Side-chain changes in a minibinder for NusB

The target is the transcription antitermination protein NusB from Campylobacteraceae.

Target sequence: MATRHQARQAVVSLLYAYEMGTDSKEFLEEFLEDKKIRNERKTQVVETFNKILEKKDDIDNVFKQHLKDEDISKVGLVERSIIRLGIFEIKFADTDKAVVINEAIELAKELASDTSPRFVNAILDKVSK

Starting minibinder sequence: MSADERADLEERLSDAEANQKIALNMANYFARKFPRAVGDLIRGIESGKNSPEEIIDLTNRAIDKLQQYIMYATEYDRLAVEIARRKAQ

Computed backbone of the complex, before any changes:
Amino acid sequence: MATRHQARQAVVSLLYAYEMGTDSKEFLEEFLEDKKIRNERKTQVVETFNKILEKKDDIDNVFKQHLKDEDISKVGLVERSIIRLGIFEIKFADTDKAVVINEAIELAKELASDTSPRFVNAILDKVSK
Amino acid sequence: MSADERADLEERLSDAEANQKIALNMANYFARKFPRAVGDLIRGIESGKNSPEEIIDLTNRAIDKLQQYIMYATEYDRLAVEIARRKAQ
Repeated sequence: MATRHQARQAVVSLLYAYEMGTDSKEFLEEFLEDKKIRNERKTQVVETFNKILEKKDDIDNVFKQHLKDEDISKVGLVERSIIRLGIFEIKFADTDKAVVINEAIELAKELASDTSPRFVNAILDKVSK
Repeated sequence: MSADERADLEERLSDAEANQKIALNMANYFARKFPRAVGDLIRGIESGKNSPEEIIDLTNRAIDKLQQYIMYATEYDRLAVEIARRKAQ
């Protein structure tokens, strides 16, 4: 059974893969099955992933506002993916900001580097609803 | 080197290491999926029950897994060089 945290992990992984050019429907189906993400949870992951892509320009405009030189390309792909999910949840999914930040910190601990949780926290803390 | 420059270099090294971790995880994922896709193709041929179109589809699926593996393994190697370069700075 997939938890909400595992669903967020999957969205981050799918966003990372998308930036690398991996976006086939076959990959999406197989990846989520490999993670045992099924049924309603699978539907939620796919919907969130697709909505982030639909709103990517809006999300990235918010992201740039909180970067020193407004250049997302200097941010690692995994950190970009975590931050994009976080911005989406704060601005467009009306998820409680404290919940979003706590989950993003955990994702960064699991998927990224030792300094990533601090960086992700610093960016998302500046994002207003 | 100033404190600001040192902090920036550490951030870029951290970014590269994070990306390398994910690239490895994705490469390992496709490294597992490729042999299974080849196995599906072999069983499809051996059964004698699949159309030429079905065999071509199984072949293309296996090729896709290999191409994805190569892409992420190449990204892993590129990041290894970048990490080594940044550590030398």

Every structure here, and every gain, loss or tie in binding, is computed rather than measured.

The first step builds N19D from the starting design, and the variant is predicted to be a far stronger binder. Asn19, on the binder's first helix, rests against the target's Leu77 and hydrogen bonds to the backbone of Leu77 and Val78. Asp19 keeps all of this and also settles against the target's Gly76. Leu77 and Val78 sit where a loop gives way to a helix, and backbone NH groups in such places tend to welcome a negative charge. That may explain the gain, which comes even though the binder's Tyr29 and Arg32 lose contact with the target's Asp34. The N19D variant becomes the current lead.

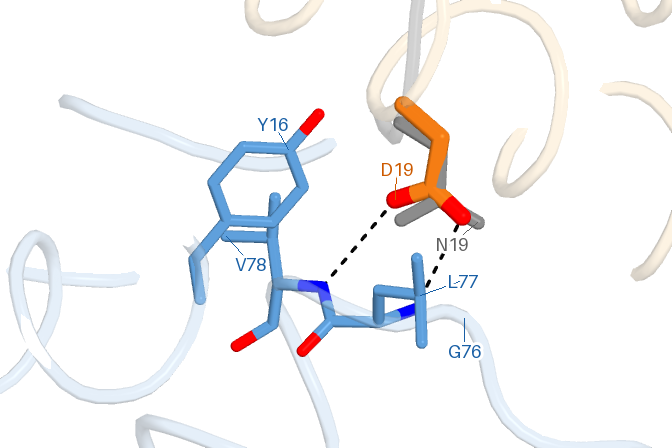
N19D beside the target's Tyr16, Gly76, Leu77 and Val78, with the old side chain in gray, the new one in orange and target residues in blue. In every panel, a dashed line is a polar contact in that particular model; the text counts only contacts that most of the models share.

Versus the current lead, the R61K variant is predicted to be about an equally good binder. Arg61, on the binder's second helix, lies against the target's Glu26, while lysine finds no lasting partner. That contact seems to contribute little, and the lead keeps its arginine.

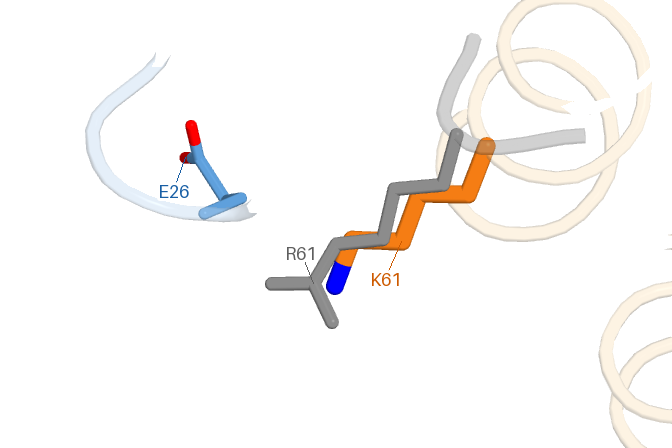
R61K with the target's Glu26.

Swapped into the current lead, K33N/E75V impairs predicted binding. On the first helix, Asn33 gives up the salt bridge that Lys33 makes with the target's Asp34. On the second, Val75 only grazes the target's Met20, which the longer Glu75 leans on. The binder's Tyr29 and Arg32 regain their contacts with Asp34, but this does not make up the difference. Either mutation could be responsible, and neither is kept.

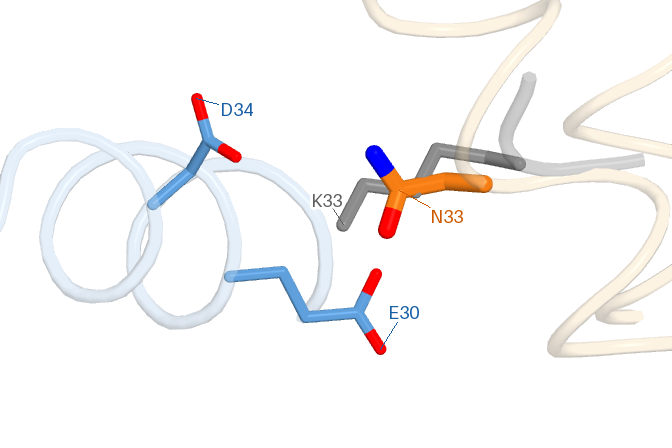
K33N with the target's Glu30 and Asp34.

The thing to know about Y29R is that it weakens the modelled interaction. Tyr29, on the binder's first helix, sits against the target's Phe27 and Phe31 and hydrogen bonds to the Phe31 backbone. Arginine still touches Phe31 and adds a salt bridge to the target's Asp34, but loses Phe27 and the hydrogen bond. The binder's Met26 and Tyr72 also come away from the target's Tyr16. An added charge pair is apparently poor compensation for removing a ring from an aromatic patch, so Tyr29 stays.

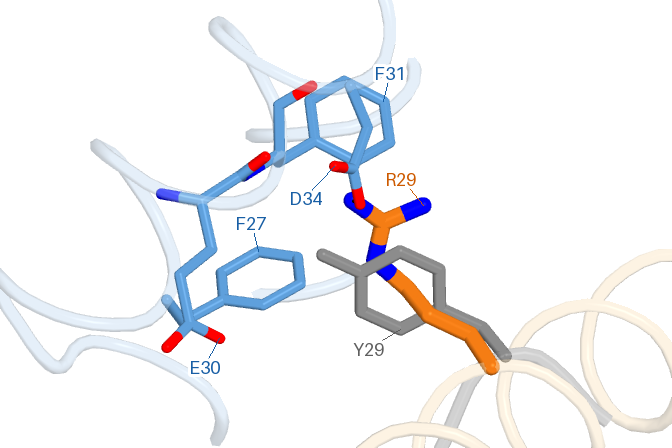
Y29R with the target's Phe27, Glu30, Phe31 and Asp34.

Taken as a pair, R12M/F30I appears to disfavor binding in the prediction. Both sit on the first helix. Arg12 only brushes the target's Lys74, and Met12 makes no stable contact. Phe30 spans the target's Thr22 and Phe27, whereas the smaller Ile30 reaches just Phe27. Some new packing appears elsewhere, but polar links are lost, including those from the binder's Gln68 to the target's Thr22 and from the binder's Lys65 to the target's Glu26. The contacts cast suspicion on position 30, though this step cannot separate the mutations. Both are dropped.

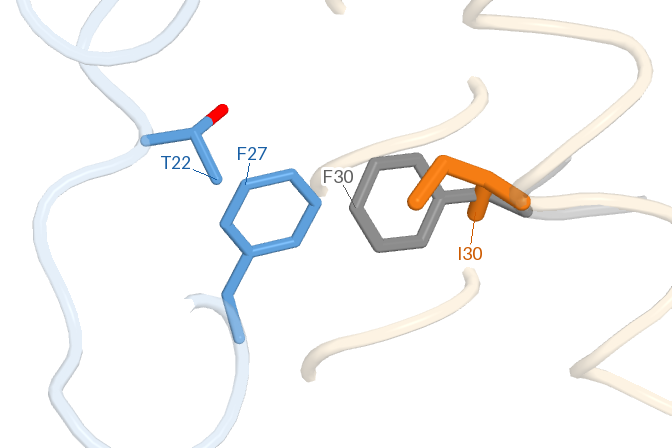
F30I with the target's Thr22 and Phe27.

The D19L variant, built from the current lead, is predicted to be a far weaker binder. It cannot be placed on the target with confidence, so there are no new contacts to read. Leucine is close to aspartate in size, but its side chain cannot accept hydrogen bonds from the backbone of the target's Leu77 and Val78, which is a likely cause. The lead retains Asp19.

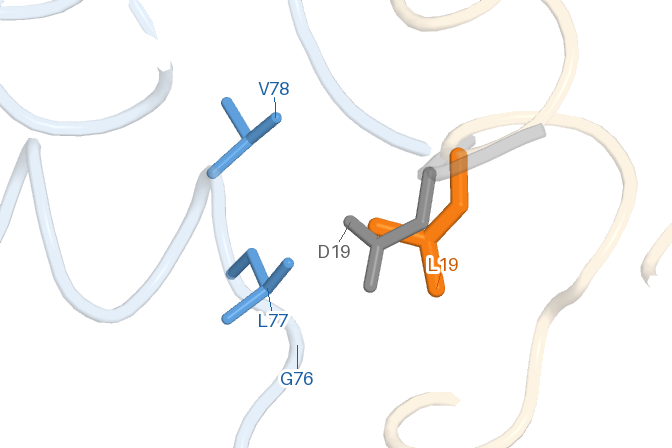
D19L with the target's Gly76, Leu77 and Val78.

Against the current lead, F30N/Q68V is expected to bind far more weakly, and it yields no reliable complex. In the lead, the binder's Phe30 and Gln68 converge on the target's Thr22 from different helices. Asparagine removes the ring that also meets the target's Phe27, and valine cannot reproduce glutamine's hydrogen bond to Thr22. Either loss, or both, could account for the drop, and the pair is set aside.

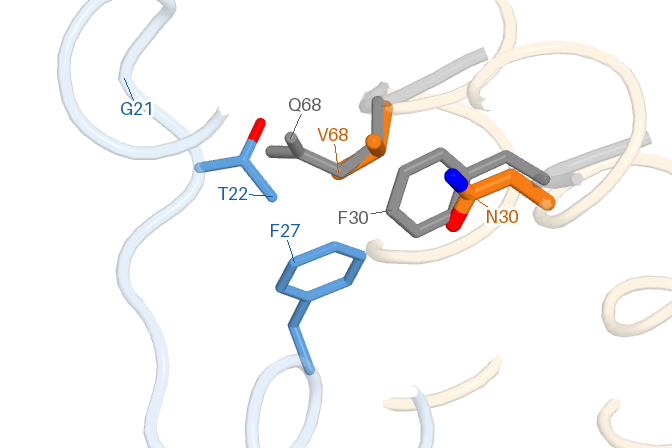
Q68V and F30N with the target's Gly21, Thr22 and Phe27.

Introduced into the current lead, Y29R/M71Y sharply impairs computed binding, leaving the binder's position uncertain. Y29R is already unfavorable alone, and the larger drop here suggests that M71Y adds harm of its own. Met71, on the binder's second helix, lies against the target's Met20, where a rigid ring may fit less easily than a flexible chain. Neither mutation goes forward.

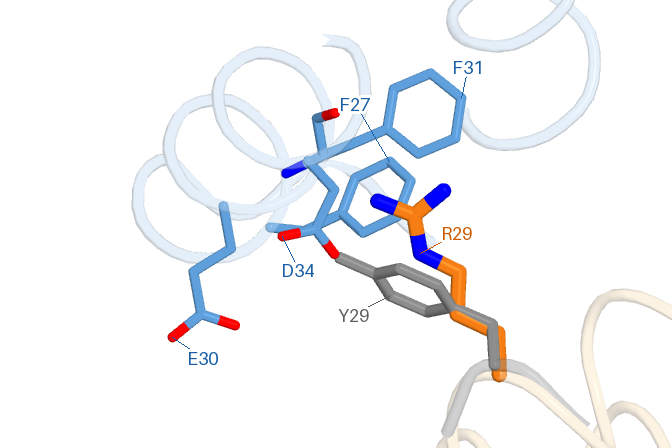
Y29R, laid onto the earlier design's pose, with the target's Phe27, Glu30, Phe31 and Asp34.

The main point about E75T is that it greatly weakens the predicted interaction. Thr75 touches the target's Met20 just as Glu75 does, so the local contacts do not explain the result. The losses lie elsewhere: the binder's Asp19 leaves the target's Gly76, its Met26 leaves the target's Tyr16, and its Tyr29 loses the hydrogen bond to the target's Phe31. Perhaps a short, beta-branched residue, like the valine tried earlier, suits this helix poorly and shifts how the binder sits. Glu75 remains.

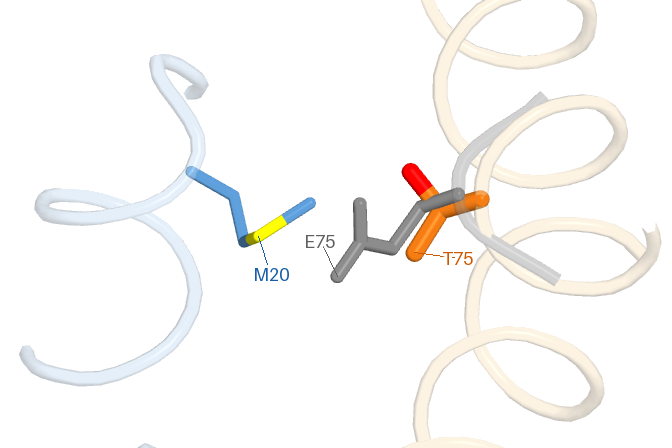
E75T with the target's Met20.

Taken on its own, F30Y appears to strongly disfavor binding in the model. Tyr30 keeps contact with the target's Phe27 but loses Thr22, as isoleucine does, and the binder's Met26 parts from the target's Tyr16. Since the only addition is a hydroxyl group, the site seems closely fitted to phenylalanine, which the lead keeps.

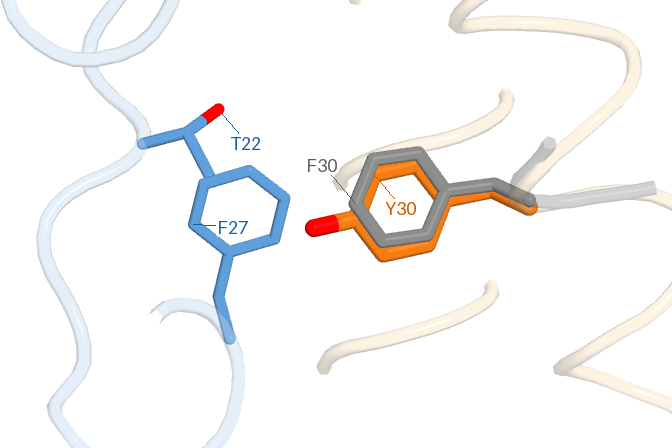
F30Y with the target's Thr22 and Phe27.

The next step builds D15G from the current lead, giving a much stronger predicted binder. Asp15, on the binder's first helix, rests on the target's Gly76 but holds its negative charge near the target's Glu79. Glycine hardly touches either, so the benefit probably comes from relieving repulsion and making room. New contacts support that reading: the binder's Asp4 forms a salt bridge with the target's Lys68, and the binder's Lys21 meets the target's Leu111 and hydrogen bonds to the neighboring Glu110 backbone. The current lead is now D15G/N19D.

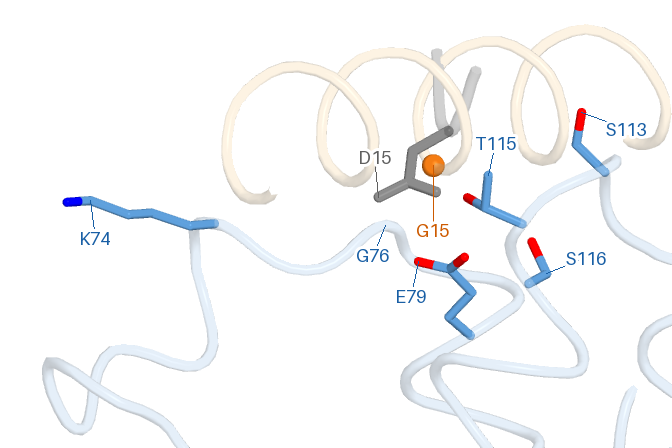
D15G with the target's Lys74, Gly76, Glu79, Ser113, Thr115 and Ser116.

Versus this new lead, D19L is predicted to be a far weaker binder, again with no trustworthy placement on the target. Even with Gly15 present, the binder seems to depend on hydrogen bonds from position 19 to the backbone of the target's Leu77 and Val78. Asp19 stays.

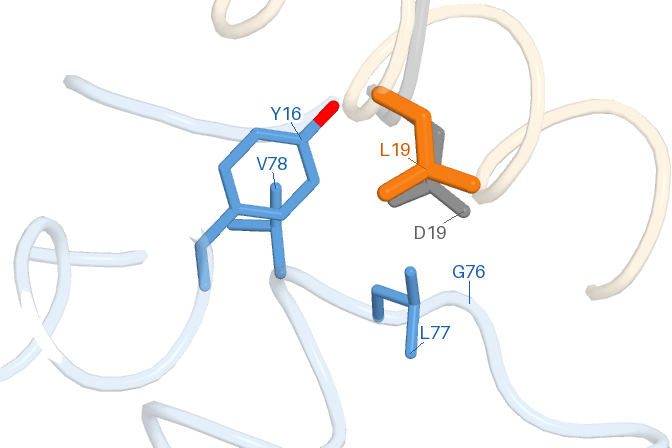
D19L with the target's Tyr16, Gly76, Leu77 and Val78.

Swapped into the current lead, the first-helix pair E10S/A23F reduces expected binding. Glu10 only skims the target's Thr115 and Arg118, and Ser10 has no steady partner. Ala23 scarcely reaches the target's Tyr16, while Phe23 presses against its Met20 and Leu77. Alongside that extra packing, the binder's Asp4 loses its salt bridge and its Ser14 loses a hydrogen bond to the target's Ser116. The bulky ring may prop the helix away from the target, although E10S could also contribute. The lead is unchanged.

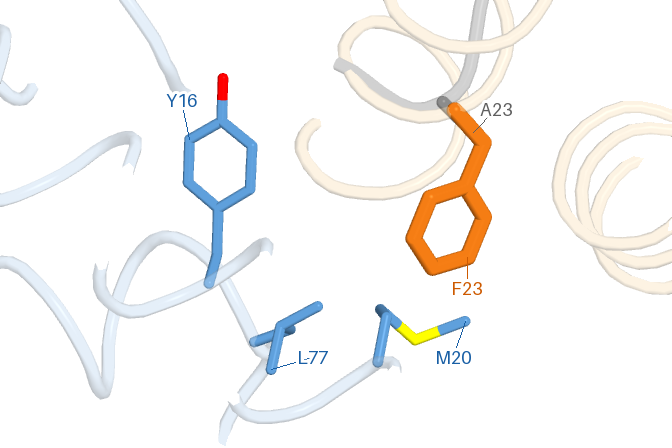
A23F with the target's Tyr16, Met20 and Leu77.

The thing to know about I22M/K33M is that it strengthens the modelled interaction. Ile22, on the binder's first helix, sits against the target's Tyr16 and Val78. Met22 holds both and extends to the target's Leu111, and the binder's Met26 gains the target's Ser13 and Phe31. Met33 gives up lysine's salt bridge and only brushes the target's Asp34, which the binder's Tyr29 now touches. Better filling of a hydrophobic patch is a plausible reason, but neither mutation is tested alone. Both join the current lead.

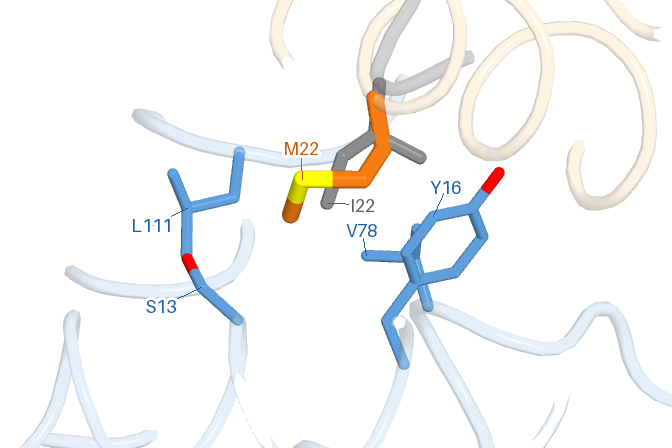
I22M with the target's Ser13, Tyr16, Val78 and Leu111.

Taken together, E17K/R32N appears roughly neutral for predicted binding. Position 17 of the first helix just grazes the target's Ser113 with either charge. Asn32 loses the salt bridge from Arg32 to the target's Asp34, and the binder's Ser14 trades hydrogen bonds with the target's Glu79 and Ser113 for bonding to its Thr115 backbone. Unless their effects cancel, neither mutated position matters much. The pair is not carried forward.

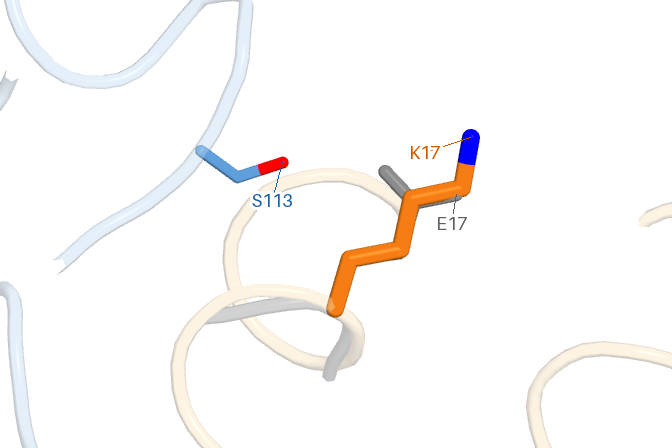
E17K with the target's Ser113.

Built from the current lead, G15N/Y72I is computed to be a far weaker binder. Asn15 touches the target's Gly76 and hydrogen bonds to its Lys74 backbone, but the binder's Asp4 and Glu11 lose the target's Lys68 and Phe119, respectively. On the second helix, Tyr72 lies against the target's Tyr16 and Met20 and hydrogen bonds to its Thr22, whereas Ile72 retains only Met20. Crowding at position 15 and loss of the tyrosine are both credible causes, and neither mutation is kept.

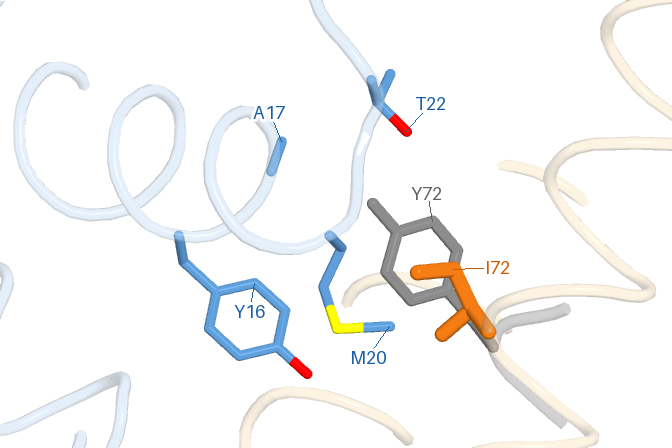
Y72I with the target's Tyr16, Ala17, Met20 and Thr22.

The best design overall is D15G/N19D/I22M/K33M, with a confidently modelled interface and far better predicted binding than the start.

Its sequence: MSADERADLEERLSGAEADQKMALNMANYFARMFPRAVGDLIRGIESGKNSPEEIIDLTNRAIDKLQQYIMYATEYDRLAVEIARRKAQ

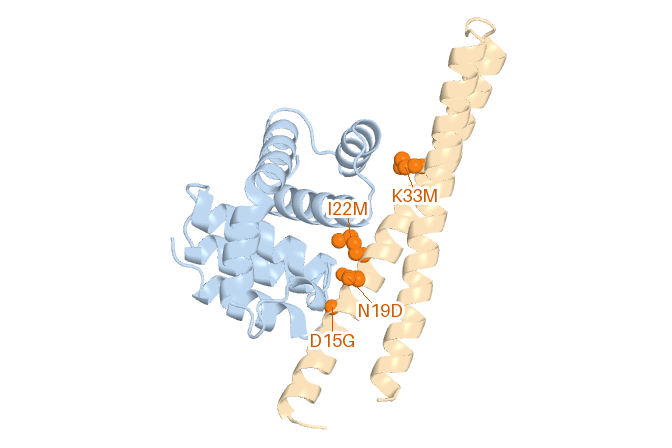
The whole final complex, with the target in pale blue, the binder in pale orange and the side chains that differ from the start as orange spheres.

For this target, the predictions most clearly favor aspartate at binder position 19, bonded to the backbone of the target's Leu77 and Val78, and glycine at position 15, near the target's Glu79. Further along the first helix, they favor hydrophobic side chains around the target's Tyr16, supplied by Met22 and Met26 in the best design, and the rings of the binder's Tyr29 and Phe30 against the target's Phe27 and its neighbors. On the second helix, they favor keeping Glu75 and, on evidence from paired mutations only, Gln68, Met71 and Tyr72, which together cover the target's Met20 and Thr22. The contacts of the charged residues at binder positions 32, 33 and 61 look more negotiable.

The predictions argue against leucine at binder position 19, a negative charge at 15, arginine at 29, even an added hydroxyl at 30, short branched residues at 75 and, less certainly, bulk at 15 or 23. They also show that a new local contact can coincide with weaker predicted binding, so each mutation is best judged across the whole interface.